The target was a nuclear transport factor 2 family protein from Pelagibacterium.

Target sequence: MDEPERIVTSWCDAITRRDKDAFLGLCHEAVAFYGPEGAGVGHEVVSDWFDAEPMRITIKDMRTDGLTVRLDHHIDWLDANGDVEYEADNAAQIEIRDAKVYSYRRVEEPPHVAEDPVVSP

Starting binder sequence: MKTAEEYLELAVEAVERGEDEEEALFEIDQALRYFENNEEERVEVLKNPDRRALFFRILRYWRRIKREQ

The two are predicted to dock like this:
């Protein structure tokens, strides 16, 4: 497993375990969350995102090109009781810098998601 | 026309009224689309911790509506 993939795995695991110190320790000082639900830039912003958006991340696939990791994941968003409130499969692009997550961009779901059966080769 | 902050305020107001889920969904969709297309404005608005809290609140509300559909 490449070092970028180890970093992303540890970062996702920290989120799932609700380990805020581990999560922030793997975030670059200038970390940026982009995309439709992106929370902005910096440790203060992603710290608030971590508290406000409790979730469990299951990694389905990772593809690495240099310091860029393409991540397919399943996300369970949790309510106050720890029960799944919403879930989705989606993709993200993660950039690694200085052995930390420098950016996380959620992208639209791949066309082959189960709820779009019309597109079948 | 509207700024990122104004879009956020409209979405939050619709959520807080709590009377019409379709209206709230519409206002949330408008705000999220604006933020997606105007990342620099979003970053600036979300530097304010009170605005960040409101942003996360409308995202959570939006997910609940989507689950019901």
């Amino acid at each position: 497993m490449d070092e970028p993939e180890r970093i992303v795995t540890s970062w996702c695991d920290a989120i799932t375990r609700r380990d805020k110190d581990a999560f922030l320790g793997l975030c670059h000082e200038a970390v940026a969350f982009y995309g439709p639900e992106g929370a902005g830039v910096g440790h203060e912003v992603v710290s608030d995102w971590f508290d406000a958006e409790p979730m469990r991340i299951t990694i389905k696939d990772m593809r690495t090109d240099g310091l860029t990791v393409r991540l397919d994941h399943h996300i369970d968003w949790l309510d106050a009781n720890g029960d799944v409130e919403y879930e989705a499969d989606n993709a993200a692009q993660i950039e690694i810098r200085d052995a930390k997550v420098y950016s996380y961009r959620r992208v639209e779901e791949p066309p082959h998601v189960a709820e779009d059966p019309v597109v079948s080769p | 026309m509207k700024t990122a902050e104004e879009y956020l305020e409209l979405a939050v107001e619709a959520v807080e009224r709590g009377e019409d889920e379709e209206e709230a969904l519409f206002e949330i969709d408008q705000a999220l689309r604006y933020f997606e297309n105007n990342e620099e404005e979003r970053v600036e608005v979300l530097k304010n911790p009170d605005r960040r809290a409101l942003f996360f609140r409308i995202l959570r509300y939006w997910r609940r509506i989507k689950r019901e559909q």

All structures and binding outcomes here are computed predictions, not experimental measurements.

## Round 1: E39R

Binder E39, on helix 3, lay against target Y34 and formed a salt bridge with target R105. With arginine there, the model found binding far less likely, and the starting design remained the parent. No reliable pose emerged. Turning an attractive pair into neighbouring positive charges probably caused repulsion.

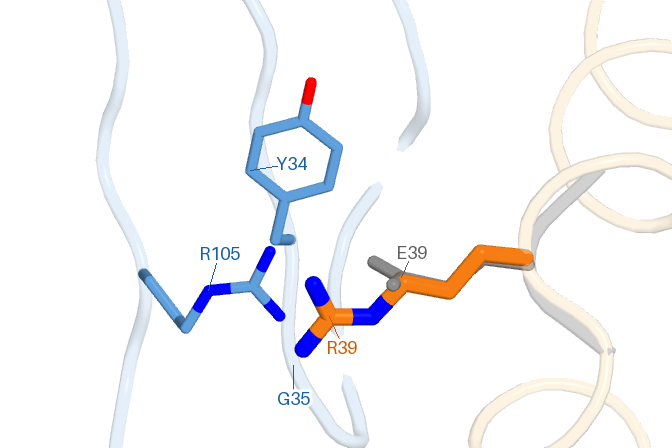
E39R overlaid on the parent's pose near target Y34 and R105, with the old side chain gray, the new one orange and target residues blue. Dashes in these pictures mark polar contacts in a single prediction; a bond that most other predictions lack is treated as absent in the text.

## Round 2: R67E

At the end of helix 4, binder R67 touched target E85 and hydrogen-bonded to the backbone of V84 and E85. The replacement was far less likely to bind, by the model, and was dropped. It had no dependable pose, plausibly because glutamate brought negative charge to an already acidic patch.

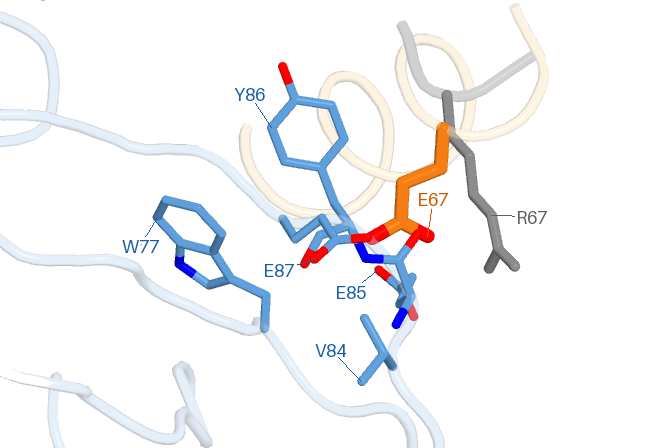
R67E overlaid on the parent's pose near target V84, E85 and Y86.

## Round 3: A31L

Binder A31, on helix 2, had no persistent contact with the target. Leucine made predicted binding more likely, and this variant became the parent. L31 also stayed clear of the target, although binder R42 gained a hydrogen bond to the backbone of target F33. The benefit may have been indirect, through packing within the binder.

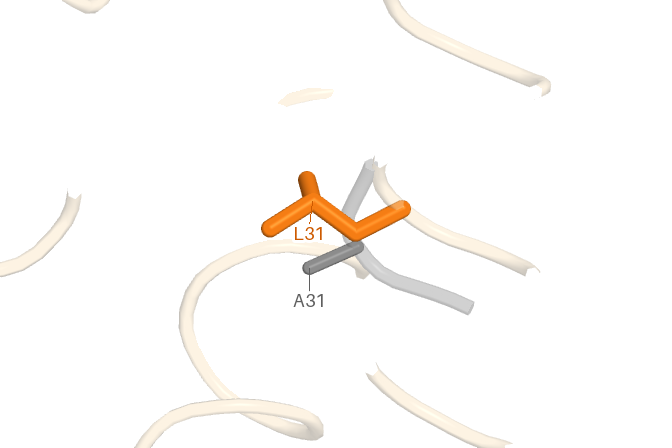
A31L, with no target residue close enough to draw.

## Round 4: R63L/K66I

On helix 4, binder R63 paired with target E53 and rested against W77 and Y86, while binder K66 also touched Y86. The model rated the double replacement much less likely to bind, so the parent stayed. No trustworthy pose was found. Losing the salt bridge and positive charge may have mattered, but the replacements could not be judged separately.

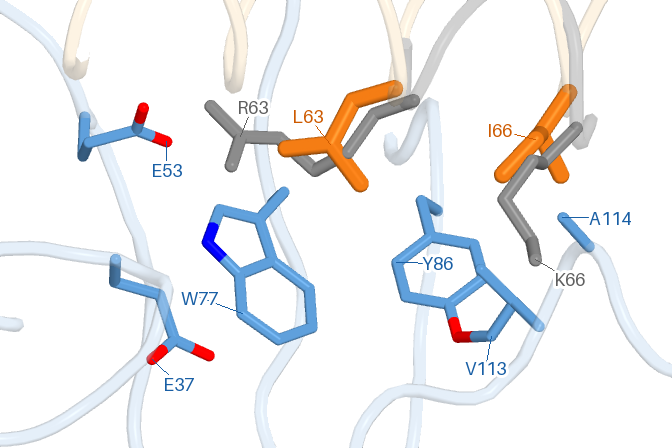
R63L/K66I near target E37, E53, W77 and Y86.

## Round 5: R67I

In the parent, binder R67 contacted target E85 and Y86 and hydrogen-bonded to the E85 backbone. Isoleucine sharply lowered the modelled likelihood of binding and was discarded. I67 kept only Y86. Binder R60 also lost its hydrogen bond to the target L78 backbone, and binder W62 lost touch with target E37. A short, uncharged side chain apparently could not secure this end of the helix.

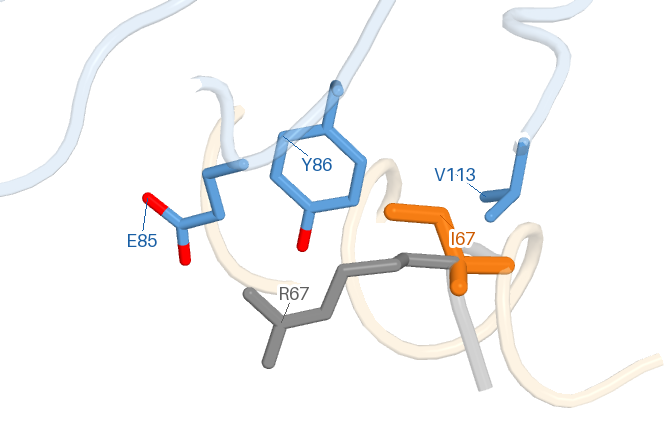
R67I beside target E85 and Y86.

## Round 6: F56Y/R60N

Binder F56, on helix 4, sat against target A39, D48, W49 and A52. Binder R60 formed a salt bridge with target E85 and a hydrogen bond to the L78 backbone. By the model, this pair was far less likely to bind, and it was set aside. The pose was too uncertain to interpret. Tyrosine's hydroxyl may have crowded the site, or the shorter, neutral asparagine may have failed to replace arginine.

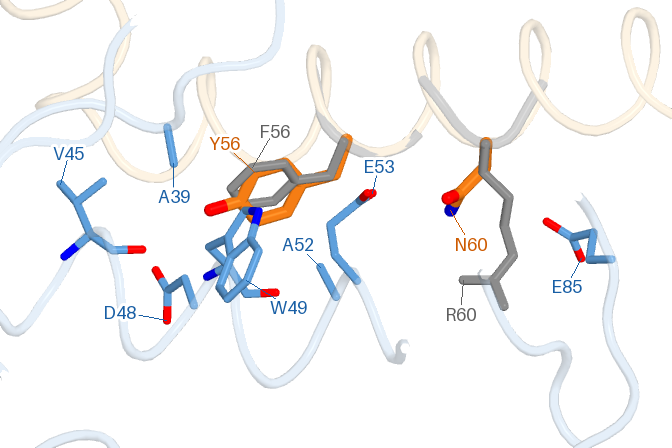
F56Y/R60N overlaid on the parent's pose near target D48, W49, A52 and E85.

## Round 7: R42S/V43I

On helix 3, binder R42 hydrogen-bonded to the backbone of target F33 and G35 and touched Y34 and G38. Binder V43 touched target V41. The variant was more likely to bind, by the model, and took over as parent.

S42 now touched target A39 and hydrogen-bonded to its backbone. I43 lay along target A39, G40 and V41, making a backbone-to-backbone hydrogen bond with A39, which binder E39 also reached. Meanwhile, binder L32 and L46 lost their packing on target P36 and A39, respectively, and binder R52 lost its salt bridge to target E44. The pair seemed to seat helix 3 more closely against the target strand, though neither replacement could be credited from this round alone.

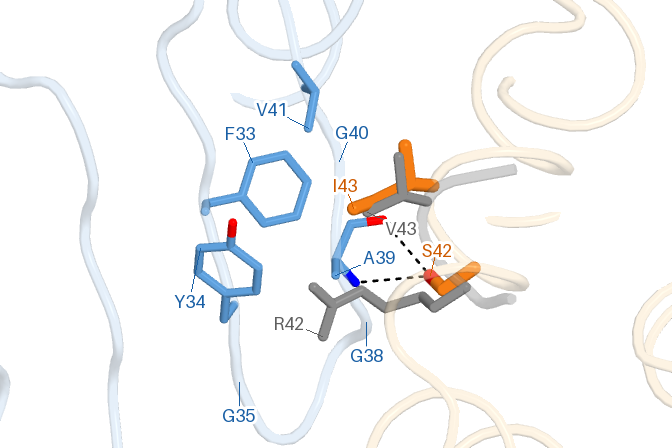
R42S/V43I beside target Y34, G35, A39, G40 and V41.

## Round 8: E39M

Binder E39 now touched target Y34 and A39 while still pairing with R105. Binding became much less likely in the model, and methionine was not kept. M39 retained only Y34, and binder S42 stopped packing on target A39. Binder R67 regained contacts with target E85 and Y86, but these apparently could not offset a lost salt bridge with nothing nearby to replace it.

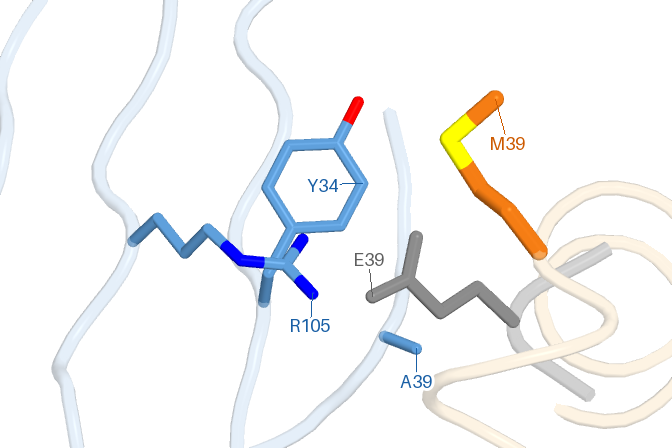
E39M beside target Y34, A39 and R105.

## Round 9: L32Y/R67L

Binder L32, on helix 2, only grazed target P36 and E37, while binder R67 rested on target E85. Together the replacements were less likely to bind, by the model, leaving the parent in place. Y32 settled against target E37, but L67 had no lasting target contact. Earlier results made the loss of R67 the likelier cause, although tyrosine's effect was not isolated.

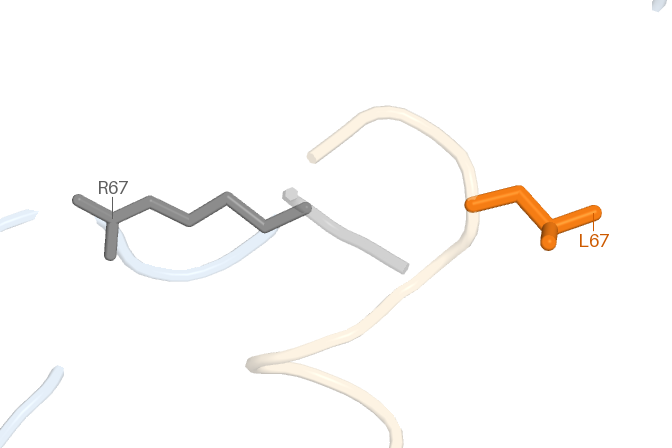
R67L, with the old binder overlaid on the new pose and no target residue close enough to draw.

## Round 10: R67K

This replacement again changed the binder arginine lying against target E85. The predicted chance of binding was about the same, and the parent kept R67. Lysine preserved the E85 contact. Set beside glutamate, isoleucine and leucine, this suggested that the position needed a long, positively charged side chain rather than arginine specifically.

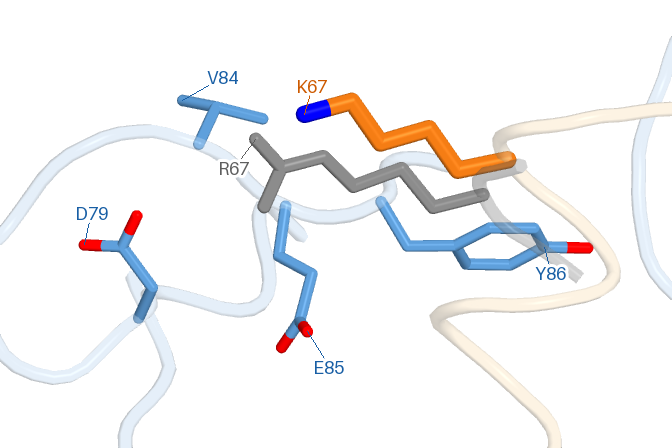
R67K near target V84, E85 and Y86.

## Round 11: I43V

Binder I43 lay along target A39, G40 and V41 and shared a backbone hydrogen bond with A39. Restoring valine left the design about as likely to bind, by the model, and I43 stayed. V43 made all the same contacts. Since this variant retained S42, it pointed to R42S as the main source of the gain in round 7.

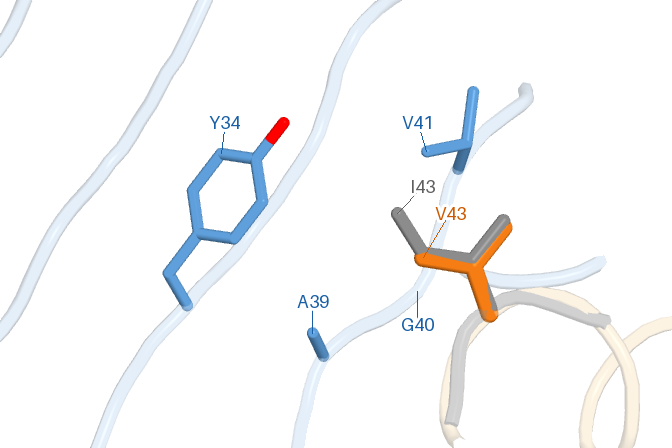
I43V beside target A39, G40 and V41.

## Round 12: R52K

On helix 4, binder R52 touched target V45 and formed a salt bridge with D48. The model judged the lysine variant far less likely to bind, and it went no further. It could not be placed with confidence. Charge alone seemed insufficient here, so arginine's reach and broad, hydrogen-bonding guanidinium group may have been needed.

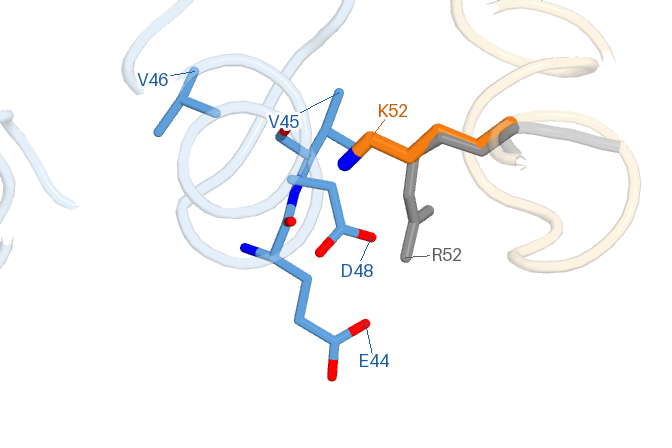
R52K overlaid on the parent's pose near target E44, V45 and D48.

## Round 13: E39Y

The parent's E39 contacted target Y34 and A39 and paired with R105. Tyrosine made little difference to how likely binding was in the model, so glutamate remained. Y39 lacked the salt bridge but touched target Y34, G38 and A39 and hydrogen-bonded to the G35 backbone. Nearby, binder S42 shifted its packing from target A39 to G38, and binder I43 lost target G40. The ring and new hydrogen bond probably compensated for the missing charge pair, as methionine had not.

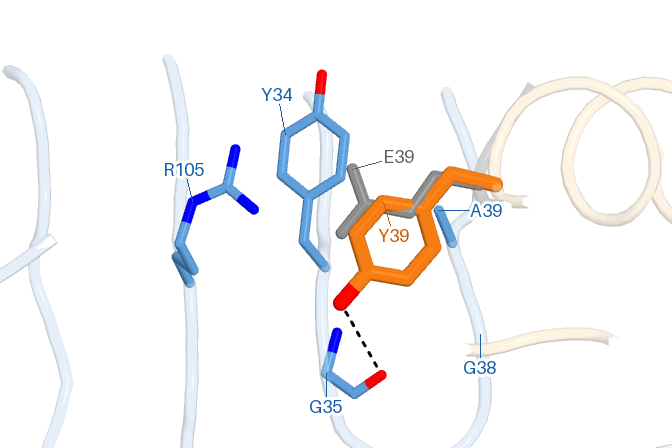
E39Y among target Y34, G35, G38, A39 and R105.

## Round 14: I43A

Binder I43 covered the target strand from A39 to V41 and hydrogen-bonded to its backbone. Trimming it to alanine made the design less likely to bind, by the model, and the parent stood. A43 touched only target A39, the backbone hydrogen bond vanished, and binder S42 lost its packing on A39. Despite new polar contacts from binder R52 and R60, valine-sized bulk appeared necessary to seat helix 3 well.

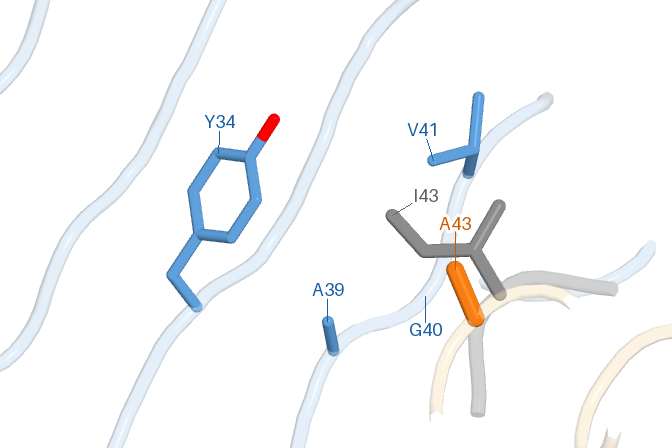
I43A beside target A39, G40 and V41.

## Round 15: R63E/K66F

Binder R63 paired with target E53 and lay against W77, while binder K66 touched target Y86. The modelled likelihood of binding fell steeply, and neither replacement was kept. There was no credible pose. Glutamate facing target E53 could have been repulsive, but a contribution from phenylalanine could not be excluded.

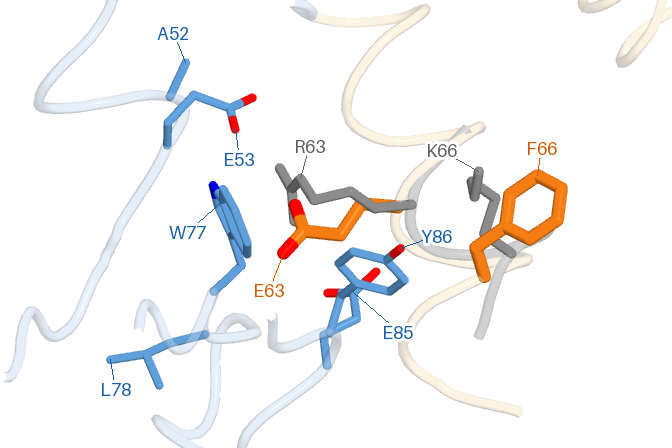
R63E/K66F overlaid on the parent's pose near target E53, W77 and Y86.

## Round 16: R63F

Here binder R63, the partner of target E53 and W77, was replaced alone. The result was far less likely to bind, by the model, and was dropped. The binder took a different pose, with F63 against target I75, W77, Y104, R105 and R106 and backbone hydrogen bonding to N90 and R106. Those contacts belonged to another arrangement and did not signal a better fit. Arginine's salt bridge had probably helped fix the original orientation.

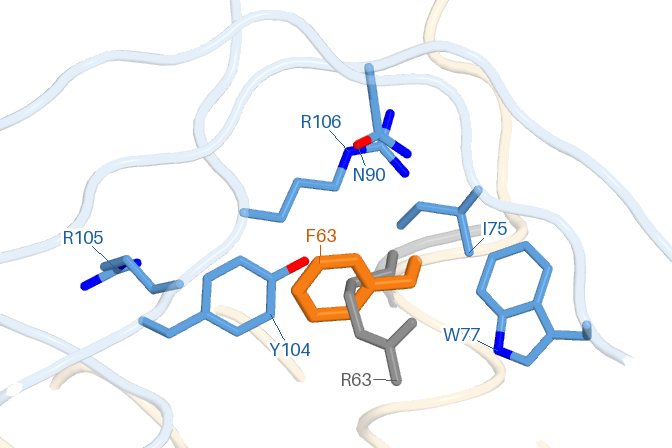
R63F near target I75, W77, Y104 and R105, with the old binder overlaid on the new pose.

## Round 17: E39I

Binder E39 still packed against target Y34 and A39 and bridged to R105. In the model, isoleucine made binding less likely, so the parent was unchanged. I39 kept the packing but lost the salt bridge, and binder S42 and I43 loosened their hold on the target strand. Unlike tyrosine, it offered no substitute polar contact, a plausible reason for the decline. The contacts did not clearly explain why methionine had fared worse still.

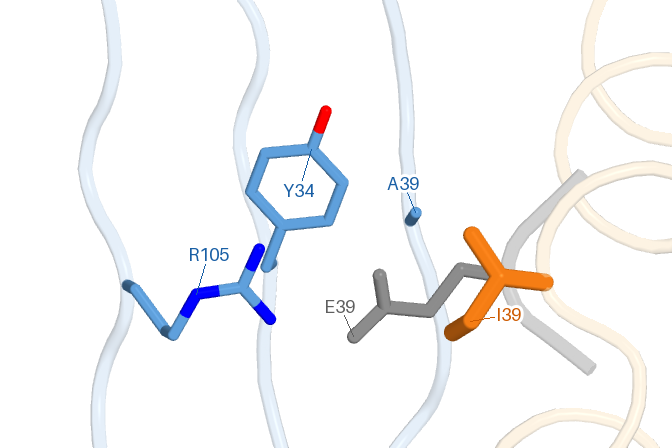
E39I beside target Y34, A39 and R105.

## Round 18: K66L

Binder K66 rested against target Y86. With leucine, the design was roughly as likely to bind, by the model, and lysine was retained. L66 kept that contact, and binder R60 regained its hydrogen bond to the target L78 backbone. Charge thus seemed dispensable at position 66, pointing toward the loss of R63 in rounds 4 and 15, although I66 and F66 were never tested alone.

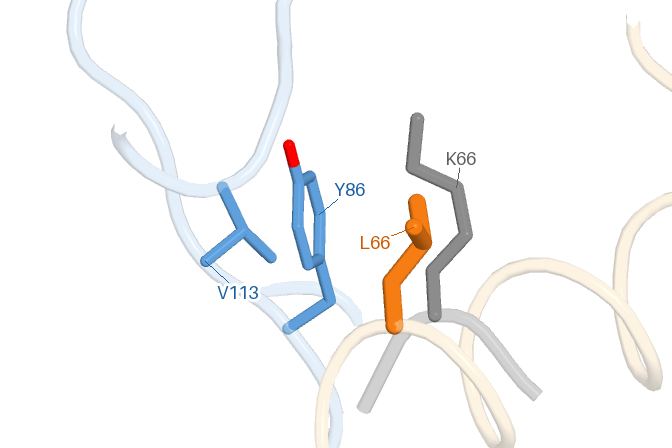
K66L near target Y86 and V113.

## Round 19: F56L

Binder F56 sat against target D48, W49 and A52. The model found the leucine variant more likely to bind, and it was carried forward. L56 touched the same residues, so the contacts did not explain the gain. A smaller hydrophobic side chain may have fitted the target helix more comfortably.

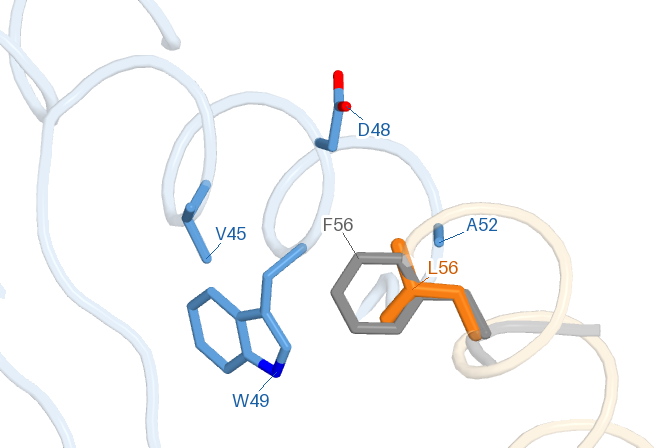
F56L beside target V45, D48, W49 and A52.

## What the predictions favor

The best design carried A31L/R42S/V43I/F56L. By the model, it was far more likely to bind than the starting design, and its interface was predicted with confidence.

Final binder sequence: MKTAEEYLELAVEAVERGEDEEEALFEIDQLLRYFENNEEESIEVLKNPDRRALFLRILRYWRRIKREQ

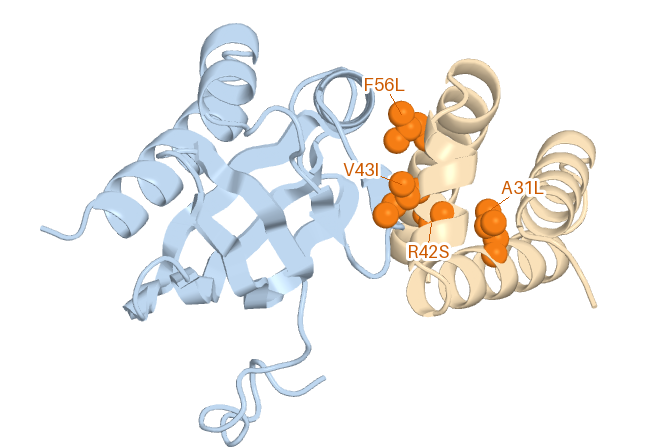
The final complex, with the target pale blue, the binder pale orange and side chains that differ from the start as orange spheres.

Along binder helix 4, the predictions favor positive side chains facing the target's acidic residues: R52 at D48, R63 at E37 and E53, and arginine or lysine at position 67 beside E85. Binder R60 also pairs with target E85, but was never changed alone. Binder position 56 favors leucine over phenylalanine against target W49 and A52, while position 66 accepts lysine or leuc­ine against target Y86.

On helix 3, they favor a side chain at position 39 that combines packing on target Y34 with a polar contact, either glutamate to R105 or tyrosine to the G35 backbone. Serine at 42, with isoleucine or valine at 43, suits the target strand from A39 to V41. Away from the interface, leucine is preferred to alanine at binder position 31.

The predictions argue against reversing these charges, trading R63 or R67 for hydrophobic residues, substituting lysine for R52, putting methionine or isoleucine at 39, and shrinking position 43 to alanine.